# Recognition of a CDC48 N-terminal subdomain protein by an antibody Fv

Target, a CDC48 N-terminal subdomain domain-containing protein (possibly one domain of it): MAKKPYKELLGNRIYVNVPKKDESKIIVDENTKEALQREMLKKMSKLKVYDVGDIVKNVKVGDTVLVDPGKLKDAMVIPLSDDKDVLLVSPFDILHVW

Starting antibody: VH: EVQLQESGAELMKPGASVKISCKATGYTSTNYYIEWIKQRPGHSLEWIGEIYMGDGKTYYNEKVKGKVTFTADASSNTAYMQLSSLTSEDSAVYYCARSVQTIKYWGQGTTLTVSS VL: DIELTQSPATLSVTPGDSVSLSCRASQSILFFLHWYQQKSHESPRLLIKYVKVLMSGIPSRFSGSGSGTDFTLSINSVETEDFGVYFCQQGYSFPLTFGGGTKLDIK

A model of the two together, with the target as the first chain:
Amino acid sequence: MAKKPYKELLGNRIYVNVPKKDESKIIVDENTKEALQREMLKKMSKLKVYDVGDIVKNVKVGDTVLVDPGKLKDAMVIPLSDDKDVLLVSPFDILHVW
Amino acid sequence: EVQLQESGAELMKPGASVKISCKATGYTSTNYYIEWIKQRPGHSLEWIGEIYMGDGKTYYNEKVKGKVTFTADASSNTAYMQLSSLTSEDSAVYYCARSVQTIKYWGQGTTLTVSS
Amino acid sequence: DIELTQSPATLSVTPGDSVSLSCRASQSILFFLHWYQQKSHESPRLLIKYVKVLMSGIPSRFSGSGSGTDFTLSINSVETEDFGVYFCQQGYSFPLTFGGGTKLDIK
């Protein structure tokens, strides 16, 4: 519902959210290294679509997607505002919608 | 613009406790974390832990478990860090910093000196 | 804990030189690598987030590169205000960790 800091995403482009710390709801009684690493891997496998370009057909805002893990290392981070960053991905790099 | 103001320098004796405050101004939301970072002279930065200002939930570096307690007053945008059972190893500059996703805004640092 | 190893520990240069500072992670941290500058008696200042995103107000002579485990901060044509200590920091997993720092000194 928050207003976008831009008018419209264009072309065959998708913005997905960078996972935030405040999205973690796992119970971390022991705060183990393995538990925290598994949580980040889960977050990176279920990225929420923030916006889609005007010609994107098969993915919509609010979808949860799997992005090709091989593409995430080199993903382009776009700072939208002071407190909001997104990843720019191509529809070709989305393996499926969850 | 966001600014973080920490409480002033502290000179303490071993065994005492101290409470450092960190007040955020220029920001009205509570949807952020306060990170606490320790820096001993000539050493790197050491992350102590964080507190979410929205609900007061905390996460501590395991290395400081039992030494440190975080609290927050969301209505005044003020976070607190209490250090107990002080030793000379606790002498350092302590920073608070604000993050939402990345650690961006830093307080001026609170110098803690623990000596007999 | 994810260890970040910075090299060199100290780098002495003349203003106008170009430099590269290395940060290596003990395991993959994807793009969750950030760079800070700390001048003498000052708080750290975030320069670059997510490997290569330059913060507002930071000169374009600063840039970042790398991914996974190997990361580089580059300064093209060092200026006198750039001397200080540079830290990398990973935001991939708790505990958050910083590198040991690279001190950039005037020759």
């Amino acid at each position: 519902m928050a207003k976008k800091p831009y008018k419209e995403l264009l072309g065959n482009r998708i913005y997905v959210n960078v996972p935030k710390k405040d999205e973690s709801k796992i119970i971390v009684d022991e705060n183990t290294k393995e538990a925290l690493q598994r949580e980040m891997l889960k977050k990176m496998s279920k990225l929420k679509v923030y916006d889609v370009g005007d010609i994107v057909k098969n993915v919509k805002v609010g979808d949860t997607v799997l992005v090709d893990p091989g593409k995430l290392k080199d993903a382009m981070v776009i700072p939208l505002s002071d407190d909001k960053d997104v990843l720019l991905v191509s529809p070709f790099d989305i393996l499926h919608v969850w | 613009e966001v600014q973080l103001q920490e409480s002033g320098a502290e000179l303490m004796k071993p065994g005492a406790s101290v409470k450092i405050s960190c007040k955020a101004t220029g920001y009205t939301s509570t949807n952020y974390y306060i990170e606490w970072i320790k820096q001993r002279p000539g050493h790197s930065l050491e992350w102590i832990g964080e507190i979410y200002m929205g609900d007061g939930k905390t996460y501590y570096n395991e290395k400081v478990k039992g030494k440190v307690t975080f609290t927050a007053d969301a209505s005044s945008n003020t976070a607190y860090m209490q250090l107990s059972s002080l030793t000379s190893e606790d002498s350092a500059v302590y920073y608070c910093a604000r993050s939402v996703q990345t650690i961006k805004y830093w307080g001026q640092g609170t110098t803690l000196t623990v000596s007999s | 804990d994810i260890e970040l190893t910075q090299s060199p520990a100290t780098l002495s240069v003349t203003p106008g030189d170009s430099v590269s500072l290395s940060c290596r992670a003990s395991q993959s941290i994807l793009f969750f690598l950030h760079w800070y500058q700390q001048k003498s008696h000052e708080s750290p200042r975030l320069l670059i987030k997510y490997v290569k995103v330059l913060m507002s107000g930071i000169p374009s002579r600063f840039s970042g590169s790398g991914s996974g485990t190997d990361f580089t901060l580059s300064i093209n044509s060092v200026e006198t205000e750039d001397f200080g200590v540079y830290f990398c920091q990973q935001g991939y997993s708790f505990p958050l960790t910083f590198g040991g720092g690279t001190k950039l000194d005037i020759k």

Numbering runs sequentially along each chain. Antibody residues are marked HC (heavy chain) or LC (light chain), and unmarked residues are the target's. All structures and binding effects here are computed, not measured.

The site has charged and nonpolar regions. HC CDR3 faces the acidic D82, D83 and D85, while HC E35 and HC E50 pair with K21. The LC loops cover V18, V77, L87 and the helical residues M40 and M44.

## HC Y59→T / LC Y92→F / LC F94→Y

With these edits, the complex is predicted to be more stable than the starting one. LC F92, in CDR3, adds M44 to its contact with M40, plausibly suiting a ring without a hydroxyl. LC Y94 keeps K21 and exchanges L36 for E23, while HC T59 also releases L36. The pose shifts, and HC K57 gains a salt bridge to E23 as HC E35 loses its bridge to K21. The edits cannot be credited separately, and all three are carried forward.

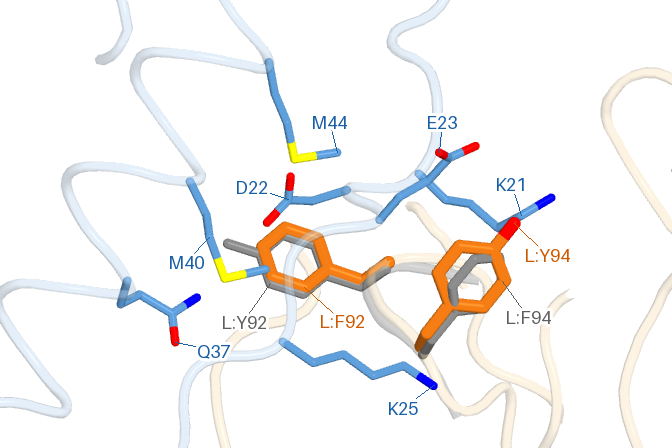
LC F94→Y and LC Y92→F near K21, E23, M40 and M44, with old side chains gray, new ones orange and target residues blue. Only one of the repeated predictions is pictured each time, with dashes for its possible hydrogen bonds; the text counts only contacts that most of the models share.

## HC K104→D

Introduced into the best design so far, this edit produces a large predicted loss in binding. The CDR3 lysine forms a salt bridge with D82, whereas aspartate finds no steady partner. The pose shifts, breaking the HC R98 bridge to D83 and the HC Y105 hydrogen bond to D82. The acidic loop probably repels the added negative charge.

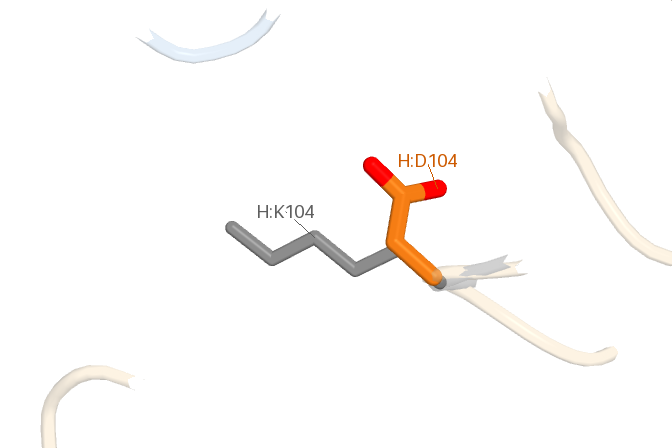
HC K104→D, with the old binder laid onto the new pose and no target residue close enough to draw.

## HC V100→F

This edit yields a binder expected to grip less firmly. Valine rests against D83, but the larger phenylalanine only grazes it, and neighboring HC Q101 loses its packing against D85. The ring seems to fit this part of CDR3 poorly.

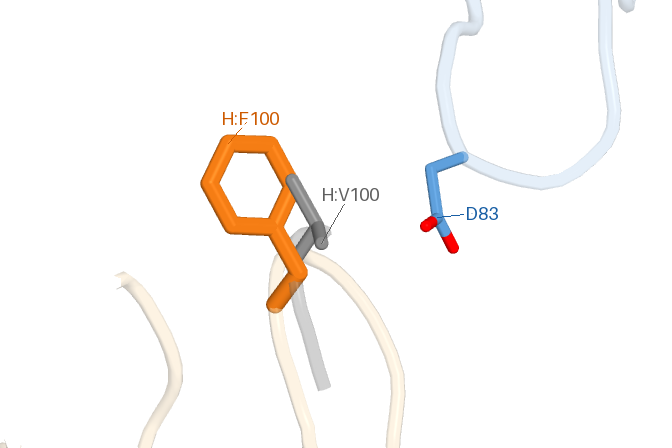
HC V100→F beside D83.

## HC Y105→R

Against the best design so far, this variant's computed binding is about equivalent. Tyrosine contacts and hydrogen-bonds to D82, while arginine forms no lasting contact despite its complementary charge. Elsewhere, HC E62 meets K25. The tyrosine appears dispensable, but it stays.

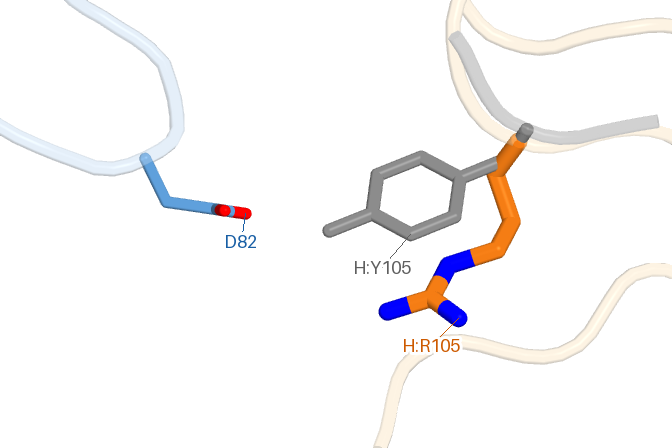
HC Y105→R beside D82.

## LC Y50→P

In the presence of this edit, predicted binding is greatly diminished. The CDR2 tyrosine spans V18, V77 and D85. Proline removes that broad surface and constrains the backbone, either of which could matter. The variant cannot be placed reliably on the target, so its contacts are unknown.

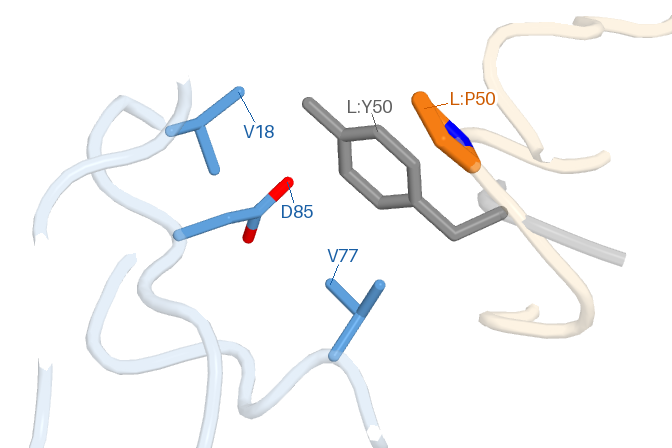
LC Y50→P near V18, V77 and D85.

## LC F32→M / LC V53→A / LC G91→V

Together, these edits weaken modelled binding. Of the phenylalanine's partners V18, P19 and M44, LC M32 retains only M44. LC A53 gives up V77 and most contact with P79, and LC V91, like glycine, hardly reaches K21. Reduced nonpolar contact may explain the loss, though no edit is isolated.

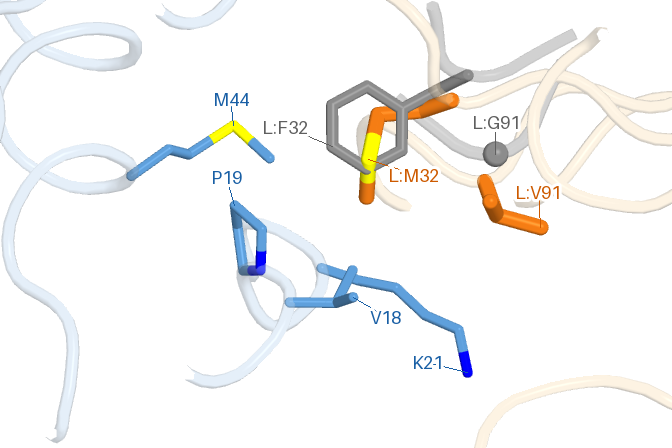
LC F32→M and LC G91→V near V18, P19, K21 and M44.

## HC K57→Y / LC F31→Y / LC Y50→F

If the binder acquires these edits, the complex is expected to be far less stable. HC Y57, in CDR2, forfeits the salt bridge to E23. LC Y31 keeps V77 and L87, adding K73 and a hydrogen bond to the L72 backbone, while LC F50 keeps the tyrosine's partners. The lost charge pair is a plausible cause, although LC contacts with V77 and M44 also thin out.

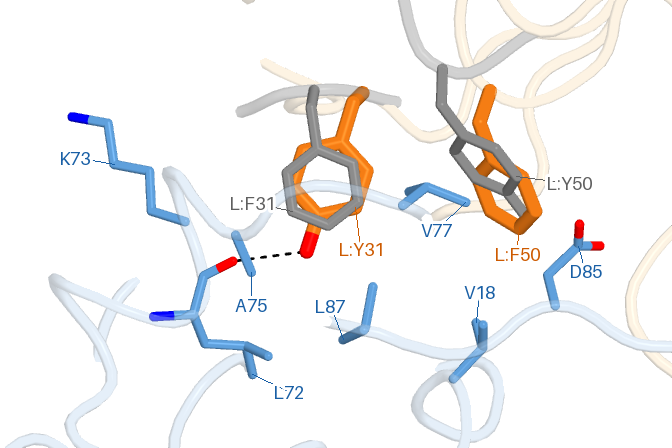
LC F31→Y and LC Y50→F near V18, L72, K73, V77, D85 and L87.

## HC Q101→F / HC K104→D / LC G91→A

This combination produces a large loss in predicted binding, with no trustworthy pose. It removes the glutamine that hydrogen-bonds to the D85 backbone and the lysine that pairs with D82, and enlarges a glycine near K21. HC K104→D is very unfavorable alone, so little can be inferred about its companions.

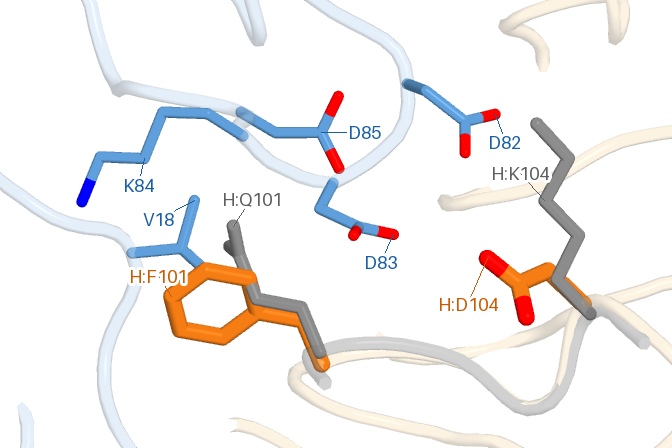
HC Q101→F and HC K104→D laid onto the earlier pose, near D82, D83, K84 and D85.

## HC E50→Y / HC Q101→D / LC Y94→K

The resulting binder is predicted to grip far less firmly. HC D101 preserves the backbone hydrogen bond and reaches V18, but sets a negative charge beside D85. HC Y50 lies closer against K21 than glutamate does, while LC K94 largely abandons K21 and E23. The pose shifts and the HC K57 bridge to E23 breaks. Charge repulsion probably contributes.

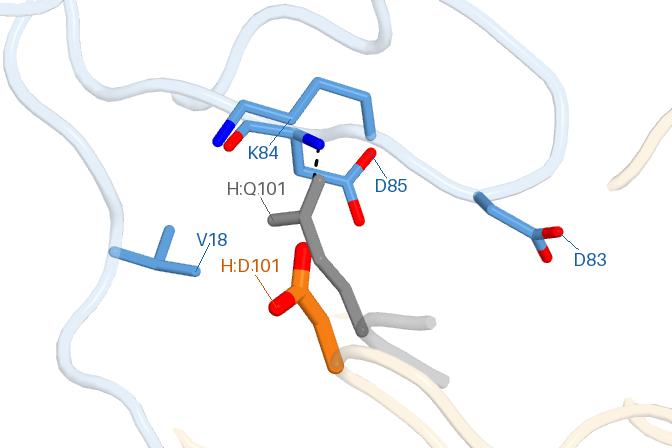
HC Q101→D near V18, D83, K84 and D85.

## LC F32→L

This variant's computed binding is better than that of the best design so far. Leucine only brushes V18, P19 and M44, against which phenylalanine sits closely. However, its CDR1 neighbor LC F31 now reaches V18 and P19, and HC Q101 gains K84. The compact branched side chain may let its surroundings settle better. The edit is kept.

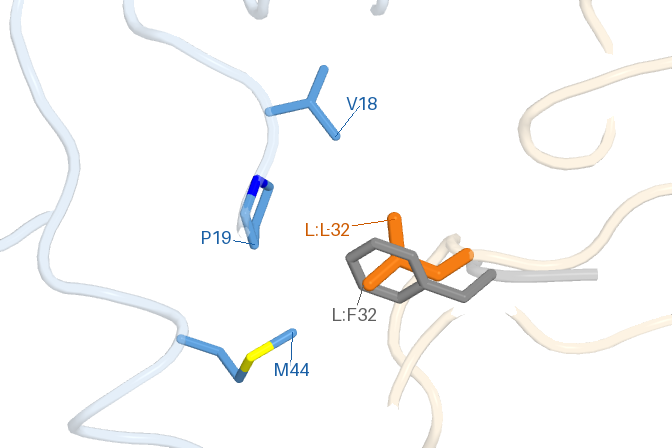
LC F32→L near V18, P19 and M44.

## LC Q27→S

With this CDR1 edit, modelled binding appears essentially unaffected. Glutamine lies against Q37, and serine hydrogen-bonds to it instead, while LC S93 loses contact with D22. Either polar residue seems acceptable, and glutamine remains.

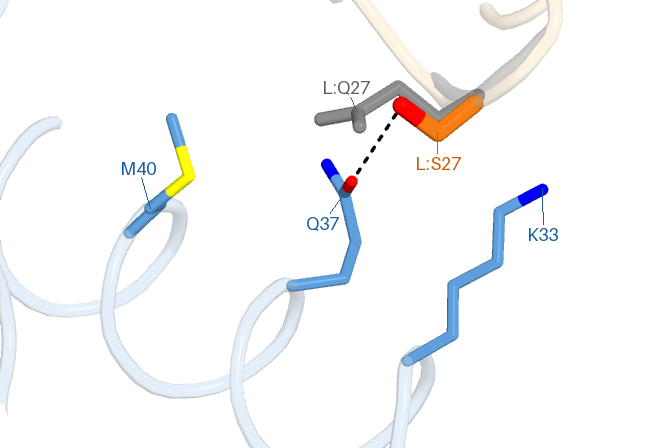
LC Q27→S near K33, Q37 and M40.

## LC F31→L / LC Y94→V

This pair strengthens predicted binding. LC L31 keeps only L87 from a broad set of partners that includes V18, P19 and V77. LC V94 preserves contact with K21 and E23 and a backbone hydrogen bond to D22. HC Q101 gains V18 and a further hydrogen bond to D85, although HC E50 approaches the like-charged E23. The contacts do not clearly explain the gain or apportion it. Both edits are carried forward.

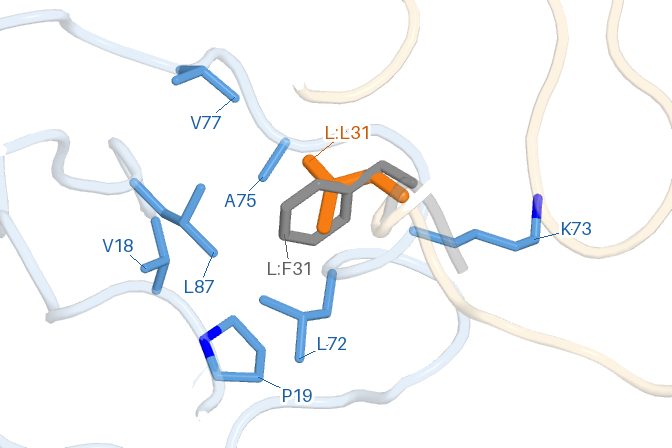
LC F31→L near V18, P19, L72, V77 and L87.

## LC L31→V / LC V53→L / LC S93→P

With these edits, the complex is expected to be less stable. The shorter LC V31 falls away from L87, LC L53 keeps V77, and LC P93 trades D22 for M40. Framework residue LC S67 loses its hydrogen bonds to K73 and D74. These losses together may account for the result.

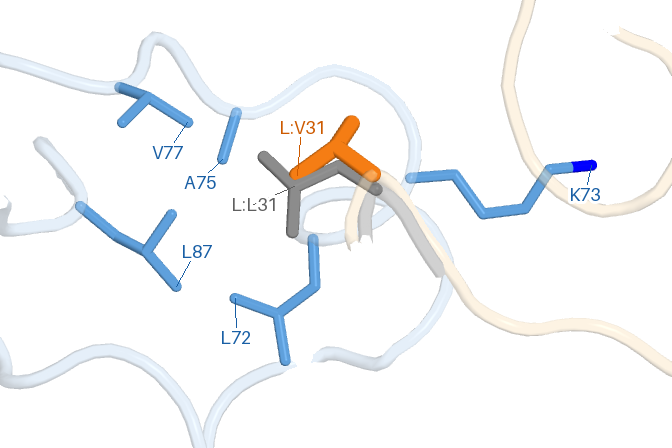
LC L31→V near L72, K73, V77 and L87.

## LC S28→I / LC G91→D / LC F92→L

These edits bring a predicted loss in binding. LC I28 gains L41, but LC L92 holds only M44 where phenylalanine spans M40, L41 and M44. LC D91 forms no salt bridge with nearby K21, and several contacts with K73 disappear. Poorer coverage of the helix is one possible cause.

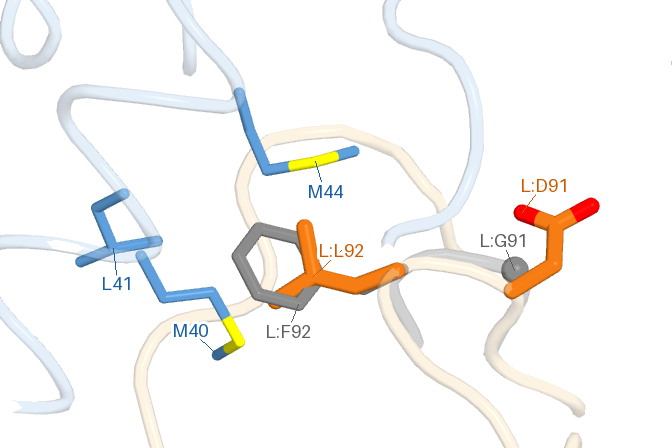
LC F92→L and LC G91→D near M40, L41 and M44.

## HC V100→D / LC L32→F

This pair yields a binder modelled to grip far less firmly. Aspartate loses valine's close contact with D83, and HC Q101 loses V18, K84 and its bond to the D85 backbone. LC F32 adds V18 and M44 to leucine's P19 contact, but reverses an earlier favorable edit. Both that reversal and another acid facing the acidic loop may contribute.

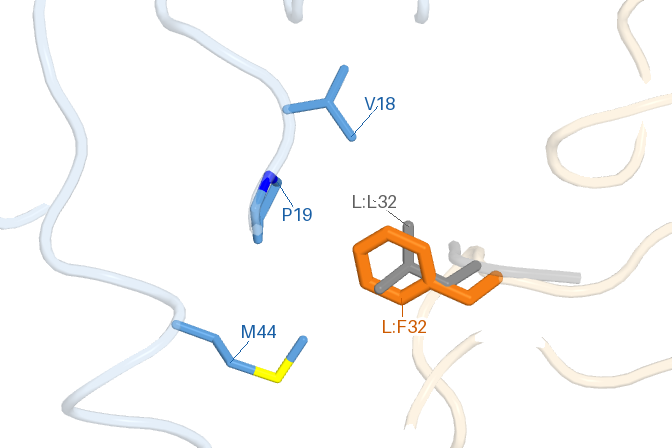
LC L32→F near V18, P19 and M44.

## What the target asks of a binder

The best design overall carries HC Y59→T / LC F31→L / LC F32→L / LC Y92→F / LC F94→V. It is predicted to bind far better than the start, with a confidently modelled interface.

Final sequence: VH: EVQLQESGAELMKPGASVKISCKATGYTSTNYYIEWIKQRPGHSLEWIGEIYMGDGKTTYNEKVKGKVTFTADASSNTAYMQLSSLTSEDSAVYYCARSVQTIKYWGQGTTLTVSS VL: DIELTQSPATLSVTPGDSVSLSCRASQSILLLLHWYQQKSHESPRLLIKYVKVLMSGIPSRFSGSGSGTDFTLSINSVETEDFGVYFCQQGFSVPLTFGGGTKLDIK

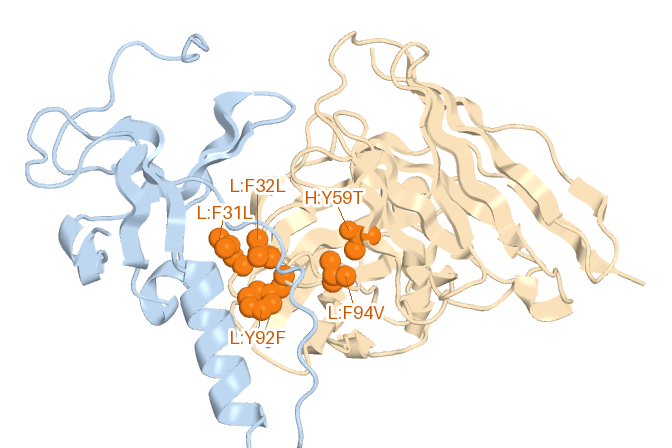
The final complex, with the target pale blue, the binder pale orange and changed side chains as orange spheres.

The predictions favor positive charges facing the target's acids, most clearly HC K104 at D82, alongside HC R98 at D83, HC K57 at E23 and LC K49 at D85. Between these, they favor a compact HC V100 and a neutral, hydrogen-bonding HC Q101.

On the nonpolar surface, they favor rings at LC 50, over V18 and V77, and at LC 92, over M40, L41 and M44. Smaller branched residues suit LC 31, LC 32 and LC 94, though only leucine at LC 32 is tested alone. LC 27 and HC 105 each tolerate the polar alternative tried.

The predictions disfavor added acids in HC CDR3, a ring at HC 100 and proline at LC 50. Replacing LC G91 also warrants caution, although that evidence comes only from combined edits.